# Substitutions in a minibinder against a MoaD/ThiS family protein

The starting design is an 87-residue minibinder that lays two helices across the strands and adjoining loops of its target, a MoaD/ThiS family protein.

Target sequence: MKAVNNSISGVEEAVAKYTVEMFGLTSVVSGKRKAEMELGENVKLTDIVHGLKKVAPSLAGEVIHRDTDYLMEGFAFNINGRFYSDDRNLVLKESDRIILLAMATIG

Starting binder: SDEVIEMMLANLVEIVEESDITVEEARNFIEGYEEELRRRFGEAYEEALRIIERYLRLAEESEGEEARRHLLRMLAELRRAWRRARR

Computed backbone of the complex, before any changes:
């Protein structure tokens, strides 16, 4: 085996289950309390948003922009108690508690 | 907007009622609103802080449903304080 730091050719990425919890308006729009997805390594917040459009498509155009992996204005993630609306490079772990919330009135 | 505090409270009430949120997670949730609480409450911010710390400490010293009741009482008191301050 050719073992070098993280550079084994053709390396398959591990997959892990990520769960996004929804309450209030986001739960109403998605029709779900939880959305689950399997993602690989170096999961960023934008990867979560992209996955949400697949597993909870009703969020597109209401909570998530149709054409980007960004939340529409007035929404944010709460991750382990902290709010993130625009941190595209935030790296996530499988153990993170991820909640998607409306922060203000949509209008 | 003036809806930010009402929405924060509504969201956290639902999270406390419908999930297994820990007291630490609830504290972090509220800390995430610190700037909005300070800005929106204005002169009443010190009252809001007293409510928050009183009930978070009670919840931390409690378990299970007792802790949950303290969190819900905190949110009810905070909503009353907000409605007085928003005038």
């Amino acid at each position: 085996m050719k073992a070098v730091n993280n550079s084994i050719s053709g390396v398959e990425e591990a997959v892990a289950k990520y769960t996004v919890e929804m309450f209030g308006l986001t739960s109403v729009v998605s029709g779900k309390r939880k959305a689950e997805m399997e993602l690989g390594e170096n999961v960023k917040l934008t990867d979560i948003v992209h996955g949400l459009k697949k597993v909870a498509p009703s969020l597109a155009g209401e909570v998530i922009h149709r054409d980007t992996d960004y939340l529409m204005e007035g929404f944010a993630f709460n991750i382990n108690g902290r709010f993130y609306s625009d941190d595209r490079n935030l790296v996530l772990k499988e153990s993170d508690r991820i909640i998607l919330l409306a922060m203000a009135t949509i209008g | 907007s003036d809806e930010v505090i009402e929405m924060m409270l509504a969201n956290l009430v639902e999270i406390v009622e419908e999930s297994d949120i820990t007291v630490e997670e609830a504290r972090n949730f509220i800390e995430g609103y610190e700037e909005e609480l300070r800005r929106r409450f204005g002169e009443a911010y010190e009252e809001a802080l007293r409510i928050i710390e009183r009930y978070l400490r009670l919840a931390e010293e409690s378990e299970g449903e007792e802790a949950r009741r303290h969190l819900l009482r905190m949110l009810a008191e905070l909503r009353r304080a907000w409605r007085r301050a928003r005038r």

On binder helix 1, Met7, Asn11, Glu14 and Ile15 meet a surface that includes target Phe23, Leu101 and Ala102. On helix 2, Phe29 and Tyr33 rest against target Phe83, while Glu25 pairs with target Arg97. All structures and binding outcomes here are computed predictions, untested by experiment.

Each mutant is compared with the parent sequence, the best design so far. Residues belong to the binder unless marked as the target's.

## 1. I21D

Ile21, in the loop between the two helices, grazes target Arg97. Does I21D reduce the binder's hold?

Yes, the predicted hold is greatly reduced, and no reliable pose emerges. A nearby arginine is apparently not enough to make aspartate suit this position, where the loop may need a nonpolar side chain.

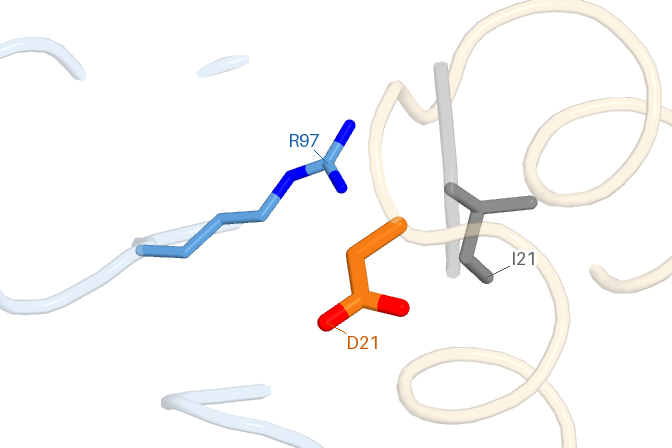
I21D overlaid on the parent's pose near target Arg97, with the old side chain gray, the new one orange and the target's residues blue. Throughout, dashed lines are the polar contacts of just the one model drawn; the text goes by what most predictions agree on, which may be fewer bonds.

## 2. E3R

Glu3, early in helix 1, lies against target Thr105. If the parent sequence acquires E3R, which way does predicted binding move?

Probably nowhere, and the parent sequence stays. Arg3 only brushes target Ala104, and the tolerated reversal suggests that charge matters little here.

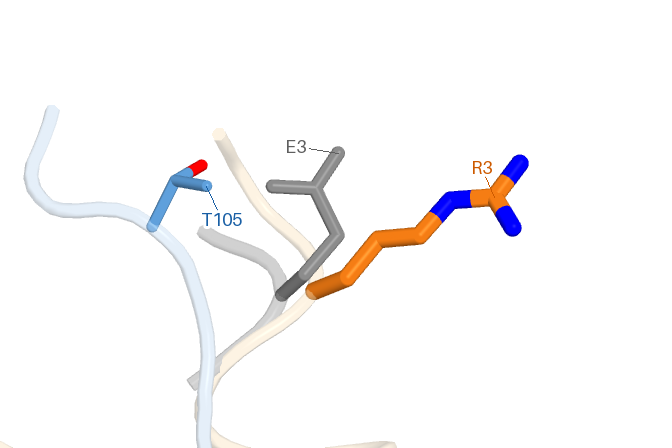
E3R beside target Thr105.

## 3. S19E

Ser19 in helix 1 hydrogen-bonds to target Arg97. Does S19E tighten or loosen the modelled complex?

It loosens it severely, leaving the binder's placement uncertain. Glutamate could in principle pair with arginine, but it may be too long for the space that serine occupies.

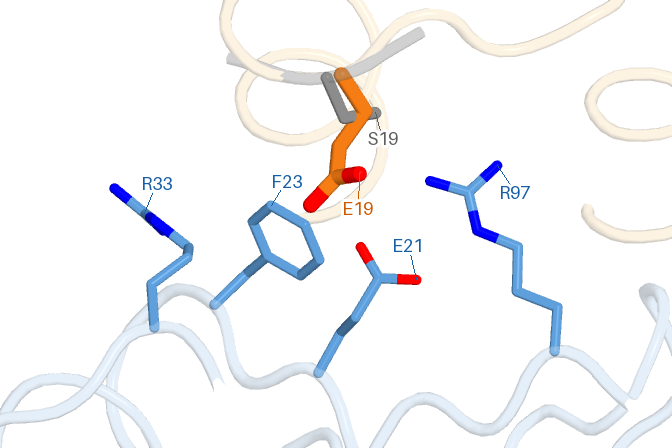
S19E overlaid on the parent's pose among target Glu21, Phe23, Arg33 and Arg97.

## 4. E25A and F29H

In helix 2, Glu25 forms a salt bridge with target Arg97, while Phe29 rests on target Phe83 and Leu101 and bonds backbone to backbone with target Gly81. Do E25A and F29H weaken the hold?

Yes, the predicted hold weakens, and the pose is unreliable. Losing the charge pair or making the ring more polar could each be responsible.

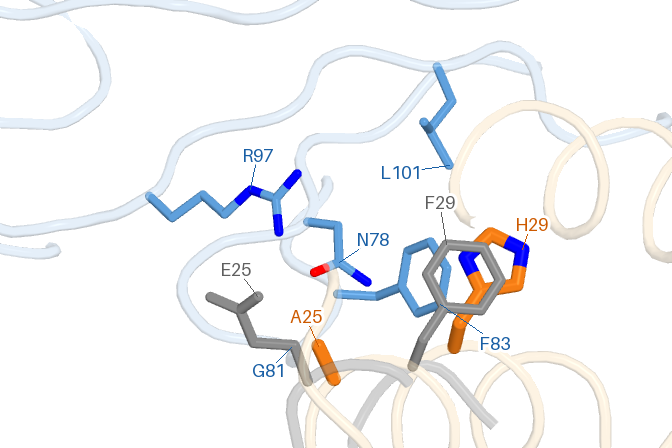
F29H and E25A with target Asn78, Gly81, Phe83, Arg97 and Leu101.

## 5. N11Q and F29K

Asn11 in helix 1 touches target Leu101 and hydrogen-bonds to the backbone of target Ala102. Phe29 covers target Phe83 and Leu101. Where would N11Q with F29K send predicted binding?

Far downward, with no dependable pose. Lysine brings a charge to a nonpolar patch and glutamine may overreach the backbone bond, but their effects cannot be separated.

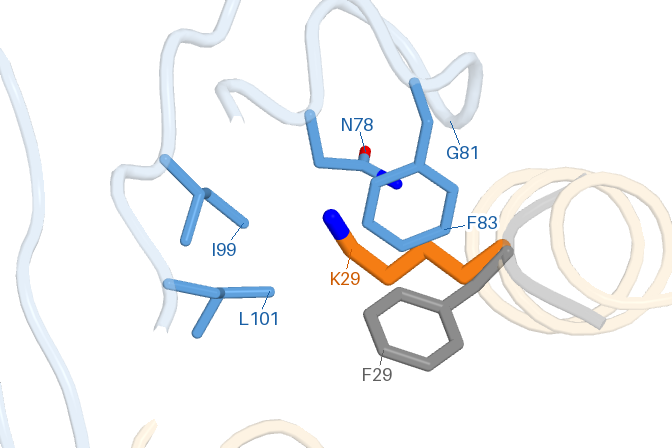
F29K overlaid on the parent's pose near target Phe83, Ile99 and Leu101.

## 6. I15E and S19A

Ile15 in helix 1 sits against target Phe23 and Leu101, and Ser19 bonds to target Arg97. In the model, do I15E and S19A tighten or loosen the complex?

They loosen it greatly, and the binder has no clear placement. Burying glutamate among hydrophobic residues is probably costly, though alanine also removes a hydrogen-bonding hydroxyl.

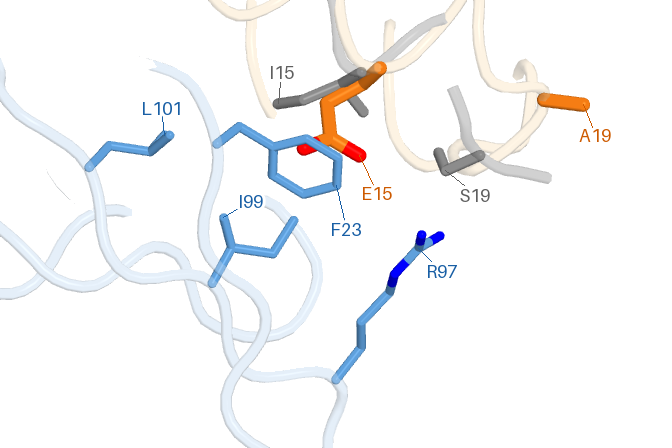
I15E and S19A overlaid on the parent's pose with target Phe23, Arg97, Ile99 and Leu101.

## 7. D20L

Asp20, in the loop, makes glancing contact with target Arg97. Does D20L reduce the binder's grip?

Yes, the predicted grip is reduced. Yet the Leu20 backbone hydrogen-bonds to target Arg97, and Glu18 gains a salt bridge with target Arg33, so the contacts do not explain the decline.

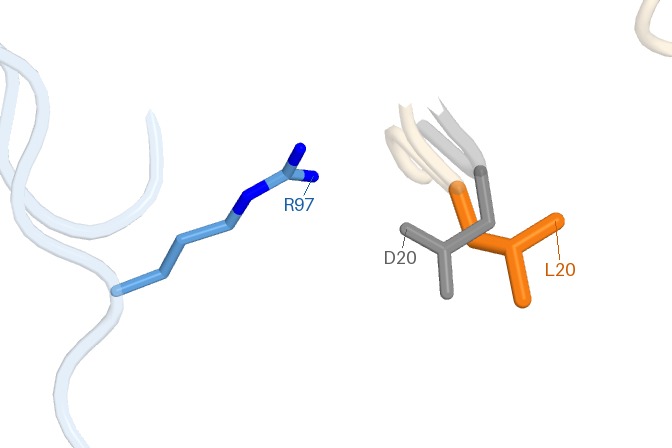
D20L beside target Arg97.

## 8. E3M

Glu3 rests against target Thr105. If the parent sequence takes on E3M, which way is binding expected to move?

Upward, most likely, and E3M is carried forward. Met3 has no lasting target contact. Elsewhere, Asn28 gains a hydrogen bond to the backbone of target Asn80, while Ser19 loses its bond to target Arg97. The benefit may be indirect, and losing the acid seems insufficient to explain it, since E3R also removes it.

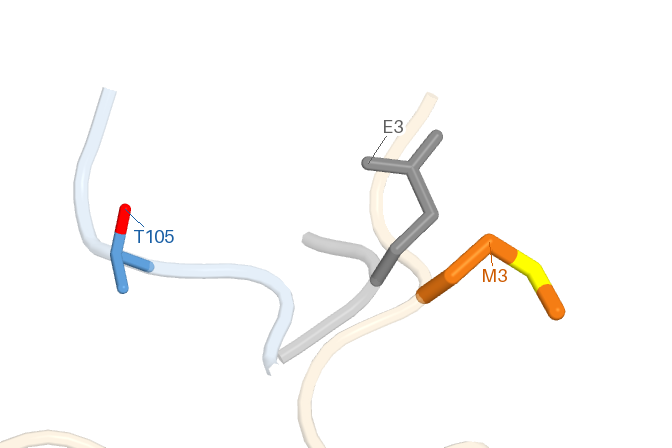
E3M beside target Thr105.

## 9. V13A and E36K

Neither Val13 in helix 1 nor Glu36 in helix 2 touches the target consistently. Do V13A and E36K tighten or loosen the computed complex?

They tighten it, and both join the parent sequence. Neither new residue makes a steady target contact. Alanine's preference for helices or the shift in surface charge might help, but neither substitution can be credited alone.

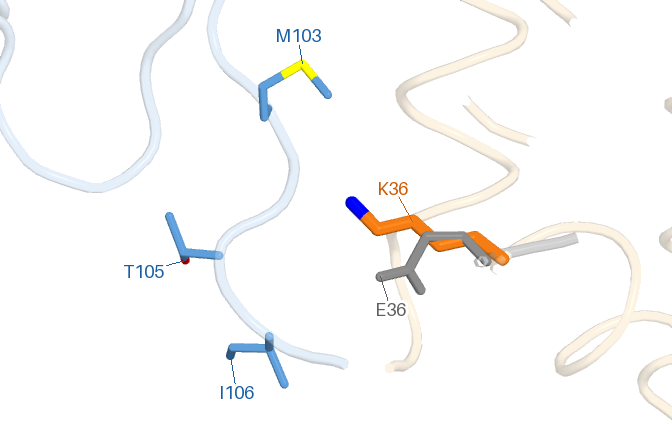
E36K with target Met103, Thr105 and Ile106.

## 10. N28R

Asn28 in helix 2 hydrogen-bonds to the backbone of target Asn80 and lies against target Gly81 and Arg82. Does N28R weaken the hold?

Yes, the predicted hold falls sharply. Arg28 keeps the hydrogen bond but loses the packing. Although Ser19 regains its bond to target Arg97, Ile15, Asp20 and Glu25 lose contacts with target Ile99, Arg97 and Asn80, respectively. A long, positive side chain near target Arg82 may unsettle the wider interface.

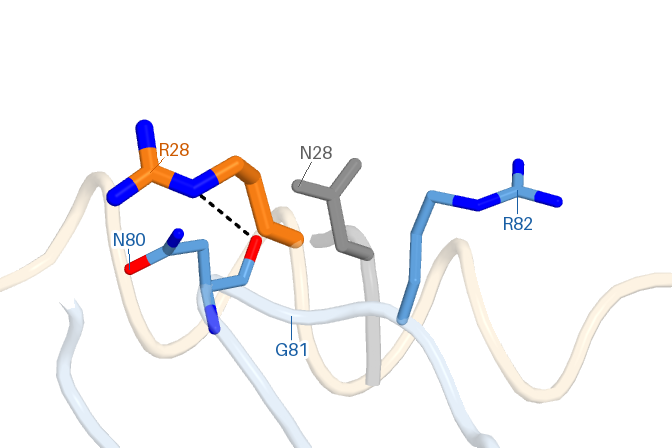
N28R with target Asn80, Gly81 and Arg82.

## 11. V4R and F29L

Val4 in helix 1 skims target Ala104, and Phe29 presses on target Phe83 and Leu101. Which way would V4R with F29L move predicted binding?

Steeply downward, with no trustworthy pose. Leucine is hydrophobic but may not fill the space of a flat ring, and Arg4 could also contribute.

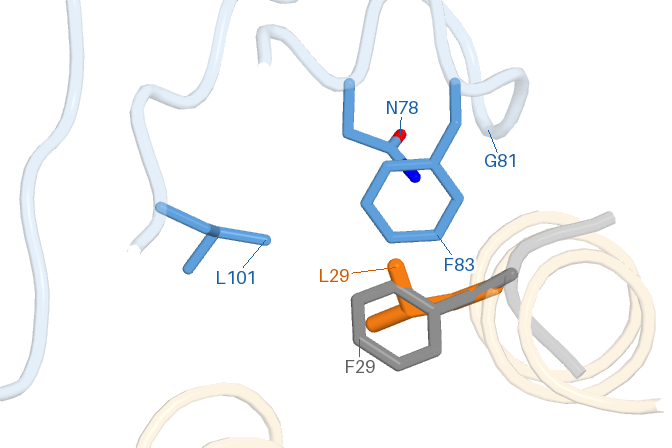
F29L with target Asn78, Gly81, Phe83 and Leu101.

## 12. E18Y

Glu18, late in helix 1, leans on target Arg33. Does E18Y tighten or loosen the modelled complex?

It tightens it, and E18Y is kept. Tyr18 only lightly touches target Glu21, Phe23 and Arg33. However, Ser19 now hydrogen-bonds to target Glu21 and Arg97, and binder Ile21 settles against that arginine. Tyrosine may help by positioning its neighbours.

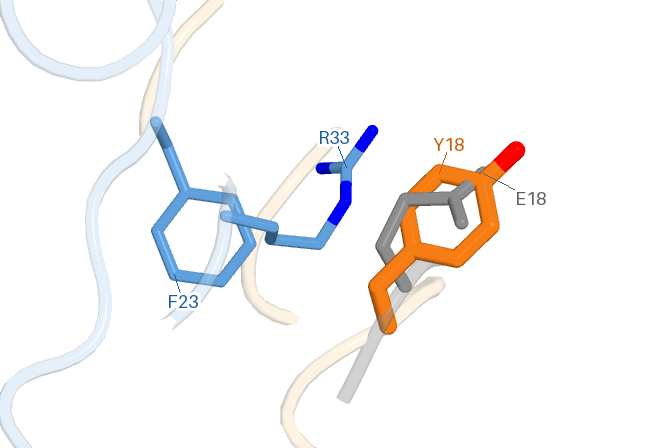
E18Y with target Phe23 and Arg33.

## 13. D20F and E25R

The Asp20 backbone hydrogen-bonds to target Arg97. Glu25 forms a salt bridge with the same arginine and touches target Asn80 and Gly81. Do D20F and E25R reduce the hold?

Yes, the predicted hold is far weaker, and the pose is unresolved. Removing two acids and adding a positive charge near target Arg97 probably spoils the electrostatic match.

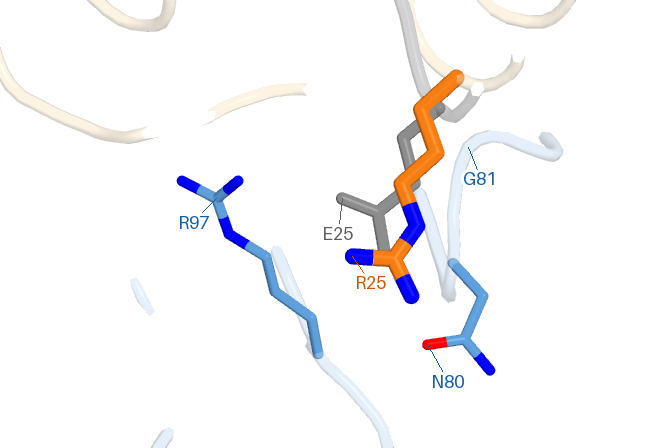
E25R with target Asn80, Gly81 and Arg97.

## 14. Y18Q

Tyr18 brushes target Glu21, Phe23 and Arg33. If the parent sequence acquires Y18Q, where does predicted binding go?

Downward, most likely. Gln18 lies against target Arg33 and makes a backbone hydrogen bond to it, but the Ser19 and Ile21 contacts that came with tyrosine disappear. This supports the idea that the ring acts through its neighbours.

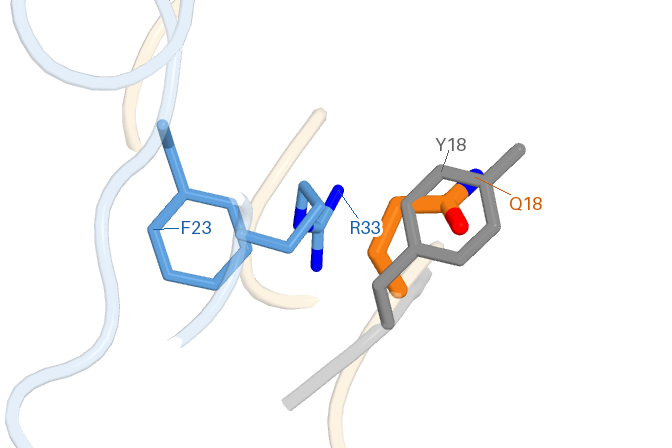
Y18Q with target Phe23 and Arg33.

## 15. M3K and I15Q

Met3 grazes target Thr105, while Ile15 nestles among target Phe23, Ile99 and Leu101. Do M3K and I15Q tighten or loosen the modelled complex?

They loosen it drastically, leaving no convincing pose. Polar glutamine on a hydrophobic patch is the likelier cause, given that position 3 tolerates arginine, but this mutant does not isolate it.

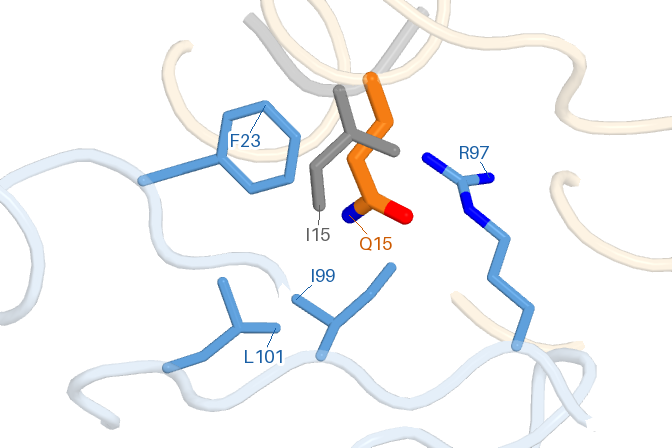
I15Q with target Phe23, Arg97, Ile99 and Leu101.

## 16. F29I

Phe29 contacts target Asn78, Phe83 and Leu101, and its backbone bonds to that of target Gly81. Does F29I weaken the grip?

Yes, the predicted grip is much weaker, and the binder cannot be placed with confidence. This single substitution suggests that hydrophobicity is not enough: branched isoleucine probably cannot reproduce the ring's reach and flat face.

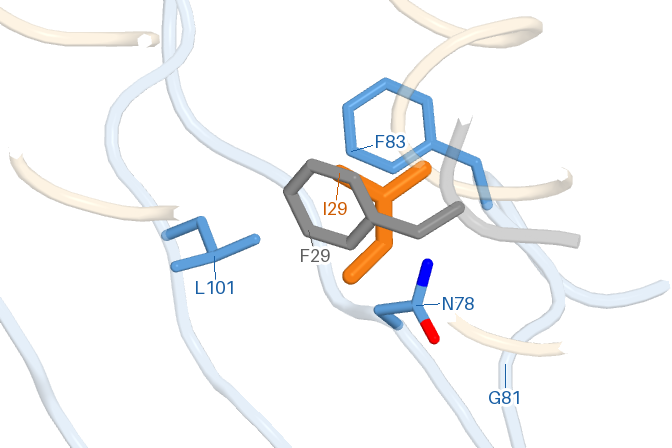
F29I with target Asn78, Gly81, Phe83 and Leu101.

## 17. E25R

Glu25 pairs with target Arg97 and rests on target Asn80 and Gly81. Which way would E25R alone move predicted binding?

Far downward. Arg25 hydrogen-bonds to target Asn80 but puts its positive charge beside target Arg97. Ile15, Ser19 and Asp20 lose contacts with target Leu101, Glu21 and Arg97, respectively. Trading a salt bridge for repulsion is the likely cause, and could account for mutant 13 even without D20F.

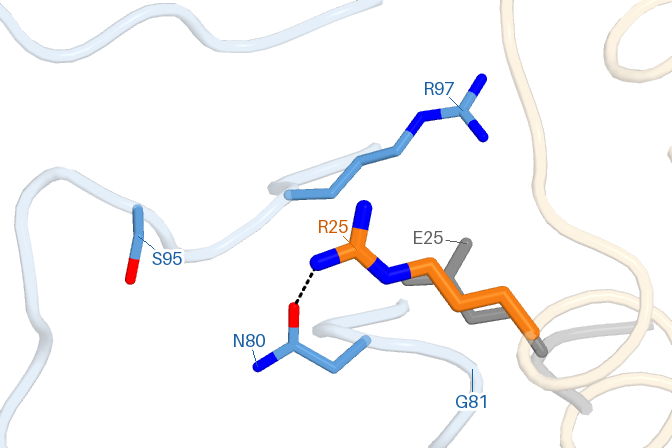
E25R with target Asn80, Gly81, Ser95 and Arg97.

## 18. E14A and I15M

Glu14 in helix 1 touches target Phe23, hydrogen-bonds to the backbone of target Gly24 and forms a salt bridge with target Arg33. Ile15 contacts target Phe23, Ile99 and Leu101. Do E14A and I15M tighten or loosen the computed complex?

They loosen it greatly. Ala14 retains only the contact with target Phe23, while Met15 keeps target Phe23 and Ile99 but misses target Leu101. The lost polar bonds, the altered packing or both may be responsible.

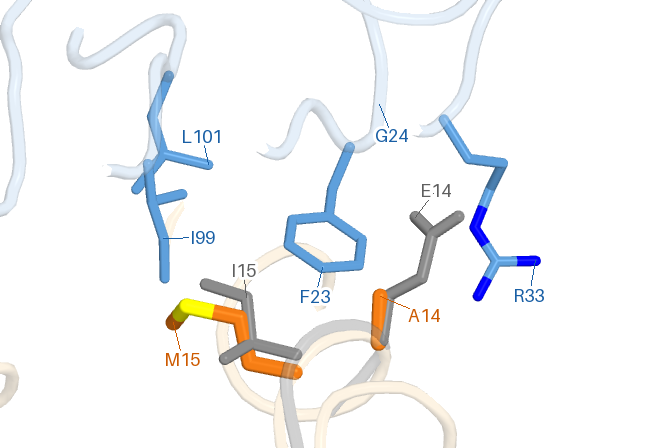
I15M and E14A with target Phe23, Gly24, Arg33, Ile99 and Leu101.

## The final design

The best design is mutant 12, which carries E3M, V13A, E18Y and E36K. Its interface is confidently modelled, and it is predicted to bind far better than the start.

Final binder: SDMVIEMMLANLAEIVEYSDITVEEARNFIEGYEEKLRRRFGEAYEEALRIIERYLRLAEESEGEEARRHLLRMLAELRRAWRRARR

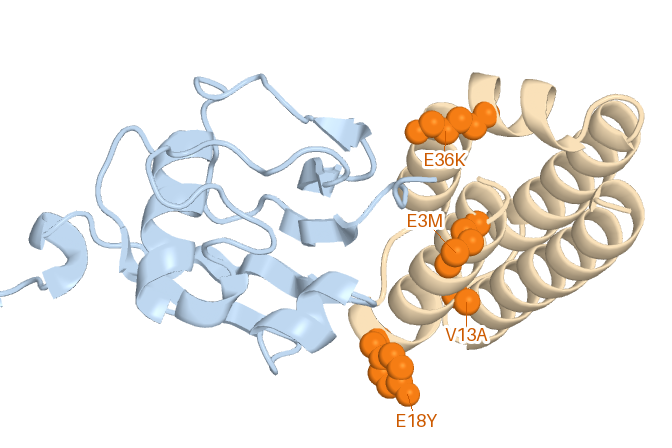
The final complex, with the target pale blue, the binder pale orange and the side chains that differ from the start as orange spheres.

## What this target wants from a binder

The predictions favor a hydrophobic centre, with Ile15 against target Phe23, Ile99 and Leu101, and aromatic Phe29 against target Phe83 and Leu101. Met7 and Tyr33 extend this surface, though neither is varied.

Around it, they favor an acid at position 25 facing target Arg97 and compact polar residues at positions 19 and 28. Asn11 and Glu14 bond to the target's backbone, and Glu14 also pairs with target Arg33. Both seem worth keeping, although each is changed only alongside another residue.

The predicted gains come from residues with little or no direct target contact: Met3, Tyr18, and Ala13 together with Lys36. The models therefore favor preserving the centre and exploring its margins, while avoiding polar residues at 15, replacement of phenylalanine at 29, acids at 19 or 21, leucine at 20, and arginine at 25 or 28.